The target is a cupin type-2 domain-containing protein.

Target sequence: MSASAVSNPPPASNTTEAASNSTRTSSTPSPHAADLTISHASDATFTRGLRSFFEYRDLGVSAATQGGAVAHVIRAVPGTHATGVAHRHDASFQFVYVLKGWVEFEYESPVAGETVRTRLEAGSSVYQPPGIRHREVAHSEDVEMLEVCTPGVFGTEEVASVA

Starting antibody Fv, with heavy and light chains each numbered sequentially: VH: QVQLVQSGAEVQKPGASVKVSCKASGYTFNAYAINWVRQATGQGLEWMGWMTPYDGKTGYAQKFQGRVTLTRNTSISTAYMELTSLRSEDTAVYYCATSPGAGPEGPHYFEYWGQGTLVTVSS VL: DIQLTQSPSSLSASVGDSVTITCRASQGFSDDVAWYQQRPGKVPEVLIYAADELESGVPSRFSGSGSGTDFTLTISSLQPEDVATYYCQKYRNSRFTFGQGTRLEIK

Here is the predicted structure of the unmutated complex.
């Protein structure tokens, strides 16, 4: 007896791709086509809703995904400093890609009592695993970074130290 | 426009439970935390907890841990606060609040508030 | 948790006066402090966030300042409609703490 699990996608269903003769044929959009979300830098608005060392350009992803993800461009607020306070997030996924300038982070290490300190410059990235203790050490005045998180909102907890 | 509409006043006996609803509109309900705050007559504001509607995660103030449960029904954009083992000192106005703001690090200051729900616990 | 202590507990002032309400945190680190106005019989409304940022639609006679452990709300040129209880709030770290409130009356 064959135990073969032939995992084939089904053939493409009947689509009306080539029927140019019918002007009344409604298109059948992809299931989430209305959630297509485009953000141009030329239309950017950065939000100063919090007095923190960063301000945020919403990229519309949280609304489009009903809170499933969030994406922001983050930039420094001139003349402000991170507090250096250690904290952790309960996000399932957190990814940062530096677009301009630099940011320096300190992370807990797999070796107890040790930390990893790293400066991320333009073109650098970091994946922050769930619950990893970290803090911002410093940033350039011109830092900009892309951040993507899932879900779009998550808890943050201050902790005593990174180590 | 962001709006939070709460269920009506409740009268309960000591030892009972109460469940207050908070229906949201004017923003993406699943994308922002709902906070609950109470205020006894003539007293200050007291934070009870937060709930993230997307996945139902919660965080509770220590004082209420074990007695409060925050839930939601995302299909009707409604959050719920249930408080059990009621005592007379639980008599208060209960508010839901939200802040559809920027920033990925969870709830912020409370930009929008429901109208409040009076819960009276009396013998 | 951070404790927030407001001072004074109550005050009374005349229309046109300038008043200052203080909020002291038991430890200092961030400037994530908000100020709320609760008029009699009304729900709280945010006036100030991030210690010194004015919420949209709030009159410019309200202002906030401070950093670390000491924060202030200043109301210049008091108006009759400013009768309310004012609360500070610390809102960082998914933990939220309110000051005990300051009741303002107008003579």
């Amino acid at each position: 007896m064959s135990a073969s699990a032939v995992s084939n996608p089904p053939p493409a269903s009947n689509t009306t791709e080539a029927a140019s003769n019918s002007t009344r044929t409604s298109s059948t959009p992809s299931p989430h086509a209305a959630d297509l979300t485009i953000s141009h830098a030329s239309d950017a608005t950065f939000t100063r809703g919090l007095r923190s060392f960063f301000e945020y350009r919403d990229l519309g992803v949280s609304a489009a995904t009903q809170g499933g993800a969030v994406a922001h461009v983050i930039r420094a607020v001139p003349g402000t400093h991170a507090t250096g306070v250690a904290h952790r997030h309960d996000a399932s996924f957190q990814f940062v890609y530096v677009l301009k300038g630099w940011v320096e982070f300190e992370y807990e290490s797999p070796v107890a009592g040790e930390t990893v300190r790293t400066r991320l410059e333009a073109g650098s990235s970091v994946y922050q695993p769930p619950g990893i203790r970290h803090r911002e050490v410093a940033h350039s005045e011109d830092v900009e970074m892309l951040e993507v998180c899932t879900p779009g909102v998550f808890g943050t907890e201050e902790v005593a130290s990174v180590a | 426009q962001v709006q939070l509409v709460q269920s009506g006043a409740e009268v309960q006996k000591p030892g009972a439970s109460v469940k207050v609803s908070c229906k949201a509109s004017g923003y993406t309900f699943n994308a922002y935390a709902i906070n609950w705050v109470r205020q006894a007559t003539g007293q200050g504001l007291e934070w009870m907890g937060w709930m993230t509607p997307y996945d139902g995660k919660t965080g509770y103030a220590q004082k209420f841990q074990g007695r409060v449960t925050l839930t939601r029904n995302t299909s009707i954009s409604t959050a719920y606060m249930e408080l059990t083992s009621l005592r007379s000192e639980d008599t208060a106005v209960y508010y839901c609040a939200t802040s559809p703001g920027a920033g990925p690090e969870g709830p912020h200051y409370f930009e929008y508030w429901g109208q409040g729900t009076l819960v009276t616990v009396s013998s | 948790d951070i404790q927030l202590t407001q001072s004074p507990s109550s005050l009374s002032a005349s229309v046109g006066d300038s008043v200052t309400i203080t909020c002291r945190a038991s430890q200092g680190f961030s400037d994530d402090v908000a100020w709320y106005q609760q008029r009699p019989g009304k729900v709280p409304e945010v006036l100030i966030y991030a210690a010194d940022e004015l919420e949209s639609g709030v009159p410019s006679r309200f202002s906030g300042s401070g950093s670390g452990t000491d924060f202030t709300l200043t109301i210049s040129s008091l108006q009759p409609e400013d009768v309310a209880t004012y609360y500070c709030q610390k809102y960082r770290n998914s933990r939220f703490t309110f000051g005990q409130g300051t009741r303002l009356e107008i003579k």

The structures here were all predicted, and every verdict on binding comes from computation on those models rather than from measurement.

## Variant 1: heavy P107L

Heavy P107, in CDR-H3, only grazed target F154. Swapping it for leucine was predicted to make the antibody neither tighter nor looser than the starting design, which remained the current lead. The leucine brushed target L50, V153, F154 and G155 without settling against any of them, while light S94 gained packing on target G155 and T156. The surroundings suited a hydrophobic side chain, but it probably buried too little to matter.

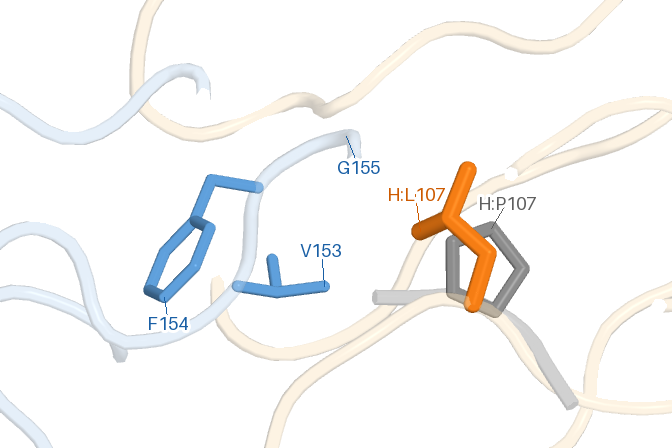
Heavy P107L beside target V153, F154 and G155, with the old side chain in gray, the new one in orange and the target in blue. These views use one predicted model apiece and draw its polar contacts as dashes; some don't hold up in repeat predictions, and the text doesn't count them.

## Variant 2: light S30L

Light S30, in CDR-L1, had no consistent contact with the target. With S30L, the modelled complex formed about as readily as before, and the swap was left behind. Leucine found no partner either, so its extra nonpolar surface presumably went unused. The hydrogen bond from light N93 to target E158 disappeared at no evident cost.

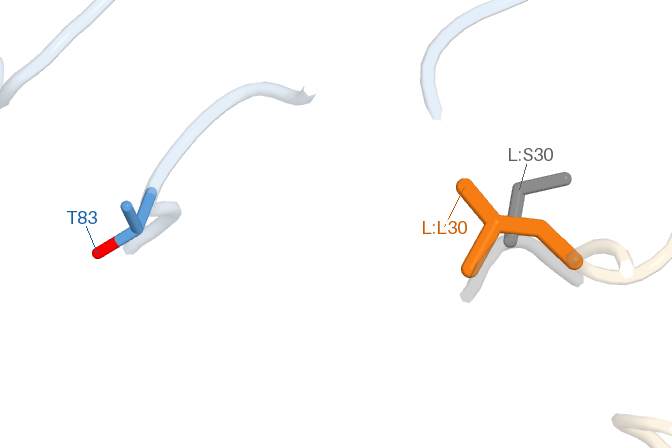
Light S30L, shown with target T83.

## Variant 3: light D32M

Light D32, also in CDR-L1, lay at the edge of contact with target R51. The predicted effect of D32M on binding was neutral, and the current lead stood. Methionine packed against target L50, as did heavy E105, and light R92 met target E158 while light N93 lost its hydrogen bond there. The new hydrophobic contact may have been offset by removing an acid near an arginine.

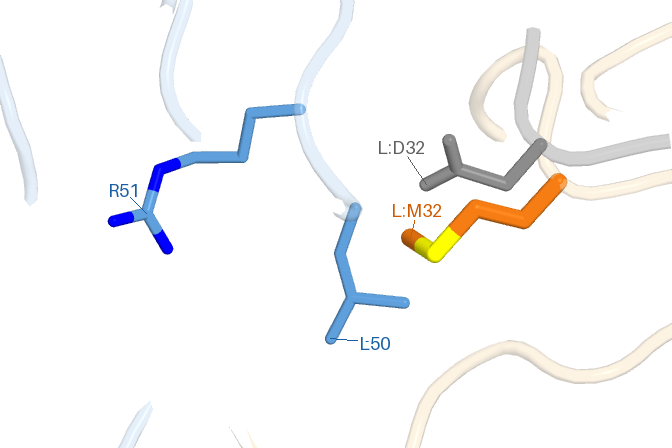
Light D32M with target L50 and R51.

## Variant 4: heavy Y54F

Heavy Y54, in CDR-H2, rested on target G67, G68 and P151. Y54F likely left binding about as tight as in the current lead and was not kept. Phenylalanine covered the same residues, suggesting that the hydroxyl was dispensable on this glycine and proline surface. The pose shifted, with light S30 replacing light N93 as a hydrogen-bond partner of target E158, and heavy K57 losing its bond to the backbone of target D90.

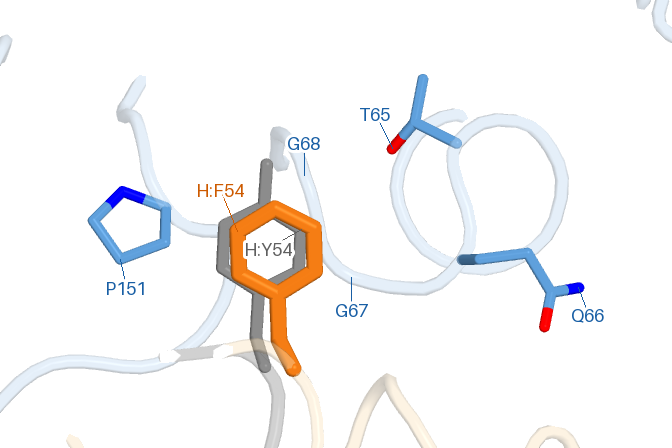
Heavy Y54F with target T65, Q66, G67, G68 and P151.

## Variant 5: heavy P107L + light E53I

Heavy P107 made its glancing contact with target F154, and light E53, in CDR-L2, formed a salt bridge with target R48. With both swaps, the complex was predicted to form more readily, and this variant became the current lead.

Heavy L107 now packed on target V153, and light I53 lay against target R48, whose side chain offers a hydrocarbon stem as well as a charge. Light D32 gained a salt bridge to target R51, heavy E105 reached target L50, and light S30 bonded to target E158. The hydrogen bonds from heavy K57 and light N93 were lost. Nonpolar packing at both sites may have seated the antibody better. Since P107L alone had been neutral, E53I appears to have mattered, but whether it needed the leucine was not tested.

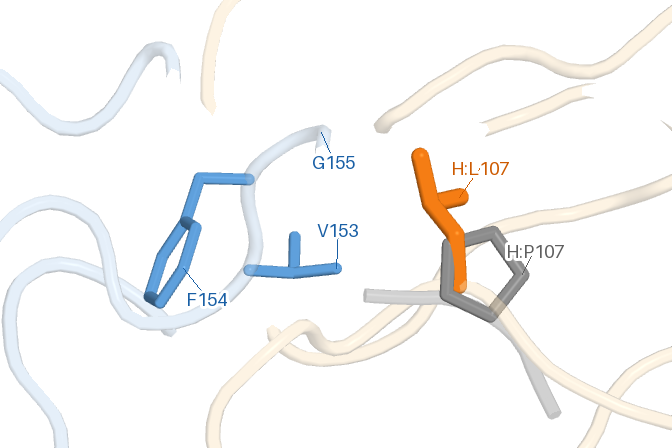
Heavy P107L with target V153, F154 and G155.

## Variant 6: heavy A31G + heavy P104F

Heavy A31, in CDR-H1, lightly touched target S62, Q66, G67 and V153, while heavy P104, in CDR-H3, packed on target H72. The pair was computed to be unfavorable for binding and was discarded.

The phenylalanine reached a largely hydrophobic group of target residues, F54, I74, V96 and M145, along with E147, to which its backbone hydrogen-bonded. However, the pose moved. Despite some new contacts elsewhere, heavy T28 and N30 lost their packing on target A63 and Q66, glycine no longer touched Q66, and light S30 lost its bond to target E158. Accommodating the ring may have pulled CDR-H1 away, or glycine may have loosened that loop. Neither swap was tried alone.

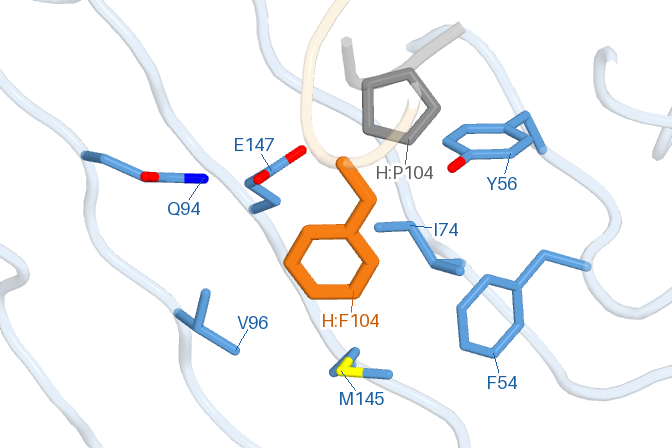
Heavy P104F, with the old binder laid onto the new pose, among target F54, Y56, I74, Q94, V96, M145 and E147.

## Variant 7: light S94N

Light S94, in CDR-L3, hydrogen-bonded to the backbone of target T156 through both its side chain and its main chain. S94N was expected to bind neither more nor less tightly than the current lead, so serine stayed. Asparagine kept a bond to that backbone and packed on target G155, but the main-chain pairing was lost. Heavy P104 also picked up target E147. Either small polar residue seemed able to serve this stretch of backbone.

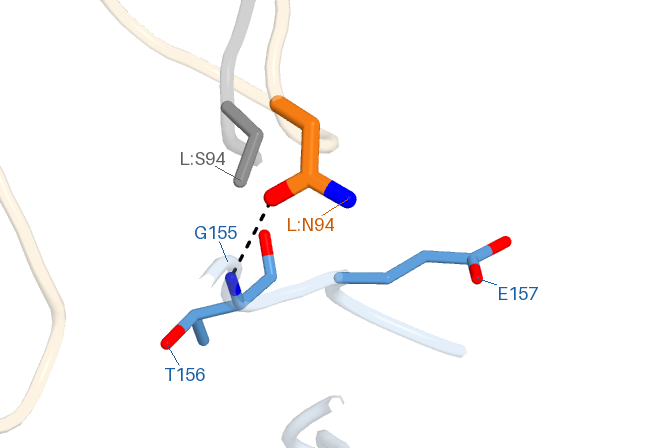
Light S94N with target G155, T156 and E157.

## Variant 8: heavy T52I

Heavy T52, in CDR-H2, packed against target V153. After T52I, the predicted complex formed just as readily, and the current lead was unchanged. Isoleucine, beta-branched like threonine, made the same contact and probably added little burial. Heavy G106 gained a main-chain hydrogen bond with target F154, while light S30 lost its bond to target E158.

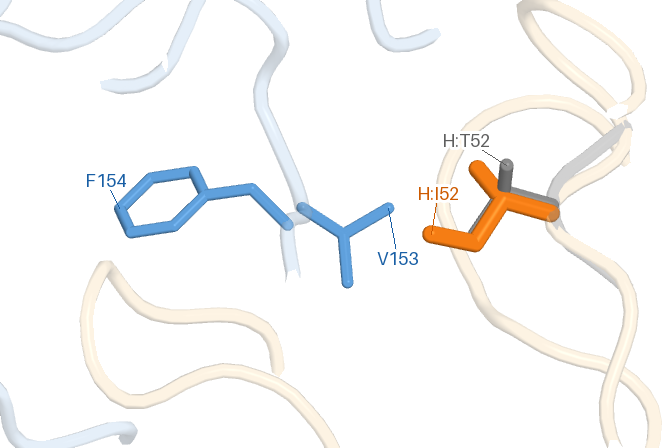
Heavy T52I with target V153 and F154.

## Variant 9: heavy Y54K + light D52E

Heavy Y54 covered target G67, G68 and P151, whereas light D52, in CDR-L2, made no lasting contact. Together the swaps were neutral for predicted binding, and neither was carried forward. Lysine still lay across the glycines but lost P151, and glutamate just reached target R48. The pose shifted, and the salt bridge from light D32 to target R51 broke. An aromatic ring thus seemed optional at heavy 54, although the two swaps could have masked each other.

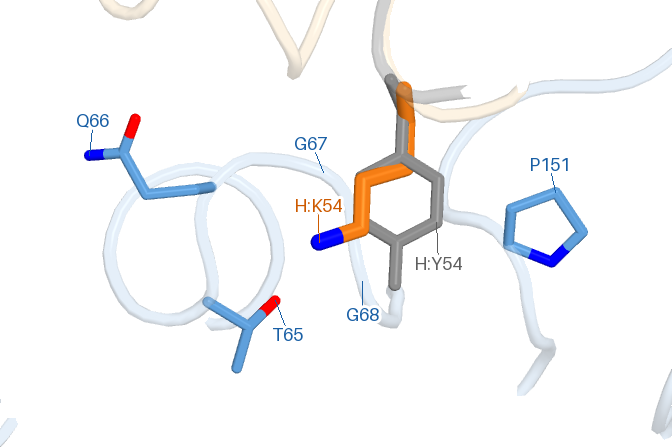
Heavy Y54K with target T65, Q66, G67, G68 and P151.

## Variant 10: heavy E105T

Heavy E105, in CDR-H3, packed on target L50. In the prediction, E105T gave neither a tighter nor a looser binder, and glutamate was retained. Threonine kept the L50 contact, which suggests that packing there did not require a charge. Small gains at target D90, E147 and G155 came with the loss of the light S30 hydrogen bond and the light D32 salt bridge, though D32 also escaped the like charge of target E158.

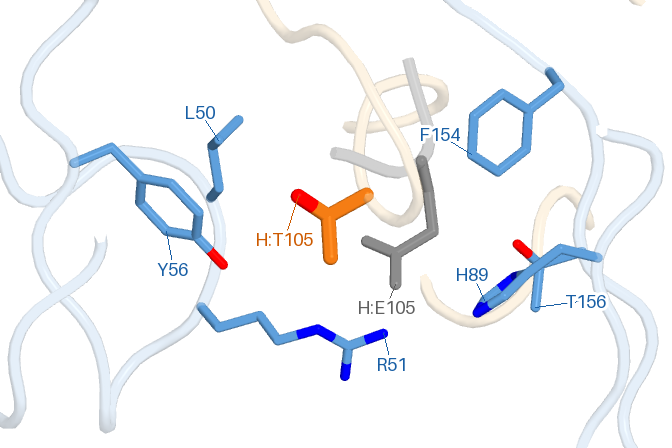
Heavy E105T with target L50, R51, Y56, H89, F154 and T156.

## Variant 11: light R92S

Light R92, in CDR-L3, packed on target E158 and formed a salt bridge with it, but also sat near the positive charge of target R51. With R92S, the modelled complex formed about as readily, so the current lead held. Serine scarcely reached E158, and heavy E105 lost its packing on target L50. Giving up an attraction and a repulsion together may have roughly balanced out.

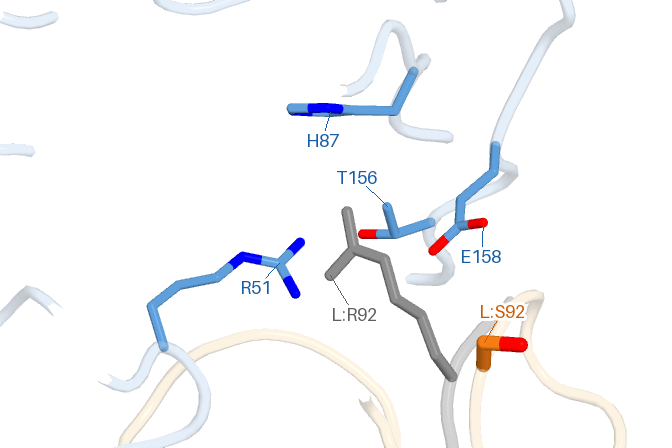
Light R92S with target R51, H87, T156 and E158.

## Variant 12: light F29K

In the current lead, light F29 of CDR-L1 only skimmed target E158. F29K was predicted to favor binding, and this variant took over as the current lead.

Lysine packed on target V85 and E158, and its backbone hydrogen-bonded to E158. Light Y91 gained a bond to the backbone of target T156 as light S94 lost one. Light S30 released E158, and light D32 no longer sat close to that acid. A long, flexible, positive side chain plausibly suited this acidic stretch better than a ring did. No salt bridge from the lysine appeared, however, so packing and loop placement may have counted as much as charge.

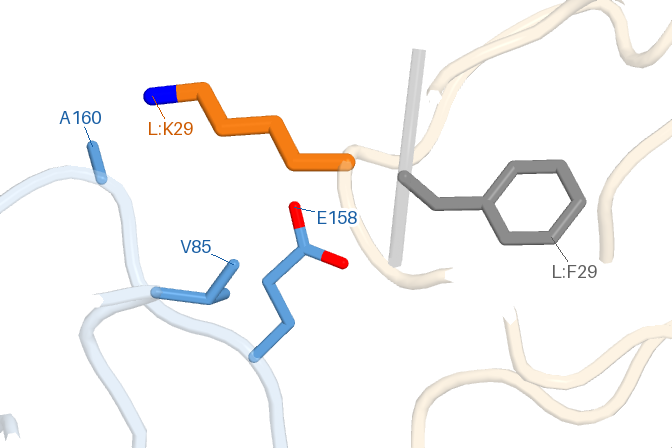
Light F29K with target V85, E158 and A160.

## Variant 13: heavy H108R

Heavy H108, in CDR-H3, packed against target L50. H108R left predicted binding about where it was and was not adopted. Arginine made the same contact, and nothing else changed appreciably. Either side chain could apparently cover the leucine, and the added charge found no partner.

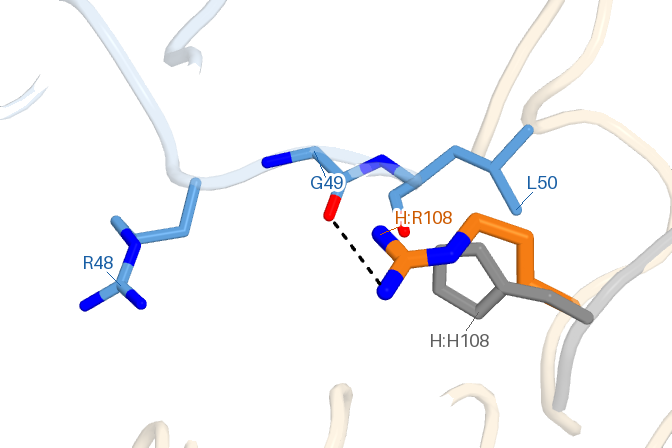
Heavy H108R with target R48, G49 and L50.

## Variant 14: heavy T28L

Heavy T28, in CDR-H1, sat against target A63, in a helix, and Q66 just beyond it. T28L was predicted to make a looser binder than the current lead and was dropped. Leucine kept A63 but lost Q66, and the pose shifted. The compact, polar threonine probably fitted this helix end in a way that the longer leucine could not.

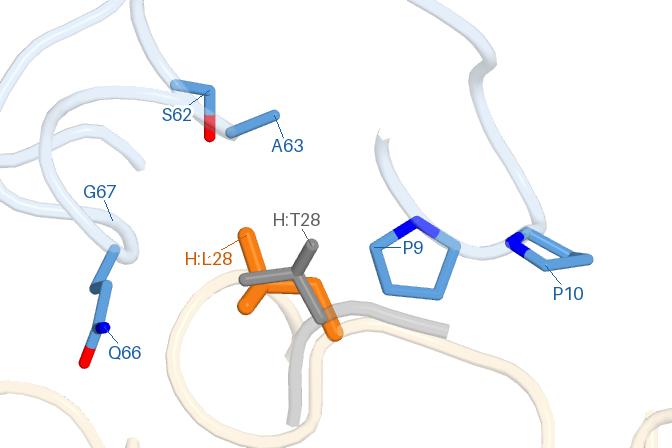
Heavy T28L with target P9, P10, S62, A63, Q66 and G67.

## What the predictions favor

The best design was variant 12, carrying heavy P107L + light E53I + light F29K. Its predicted binding was far better than that of the start, and its interface was modelled with confidence.

Final sequence: VH: QVQLVQSGAEVQKPGASVKVSCKASGYTFNAYAINWVRQATGQGLEWMGWMTPYDGKTGYAQKFQGRVTLTRNTSISTAYMELTSLRSEDTAVYYCATSPGAGPEGLHYFEYWGQGTLVTVSS VL: DIQLTQSPSSLSASVGDSVTITCRASQGKSDDVAWYQQRPGKVPEVLIYAADILESGVPSRFSGSGSGTDFTLTISSLQPEDVATYYCQKYRNSRFTFGQGTRLEIK

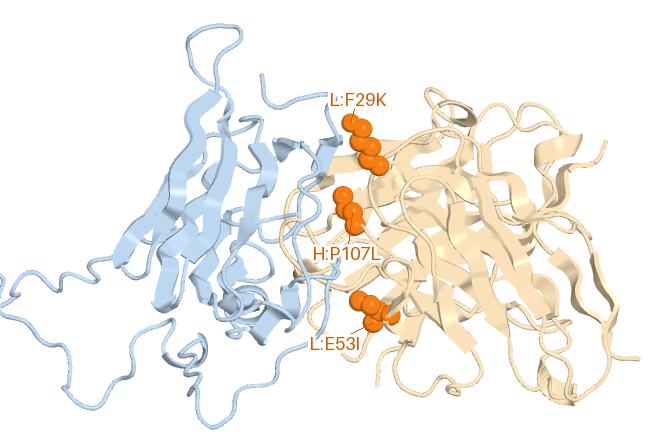
The whole final complex, with the target in pale blue, the binder in pale orange and the side chains that differ from the start as orange spheres.

CDR-H3 carried the center of the final interface. Heavy G103 made main-chain hydrogen bonds with target G152 and F154, heavy P104 packed on target H89 and F154, and heavy E105 bonded to target Y56 and the L50 backbone. Target L50 was also covered by heavy H108 and light D32 and A50. Several side chains served around this leucine, and none of the alternatives tried improved predicted binding.

The predictions favored nonpolar packing from heavy L107 on target V153 and light I53 on target R48, a benefit seen with the two together. Near target V85 and E158, they favored lysine over phenylalanine at light 29, the only single swap that helped. Light Y91, R92 and N93 supplied further polar contacts along target T156 to E158, though the R92 salt bridge had proved expendable in an earlier lead. Heavy 52 and 54, over target V153 and the G67, G68 and P151 surface, tolerated the changes tried.

The models argued for keeping a compact threonine at heavy 28 and preserving the CDR-H1 contacts with target A63 and Q66, which were disturbed in both variants that fared worse. They disfavored leucine at heavy 28 and the pairing of heavy A31G with P104F, and gave no reward for added hydrophobic bulk at light 30, where it found nothing to pack against.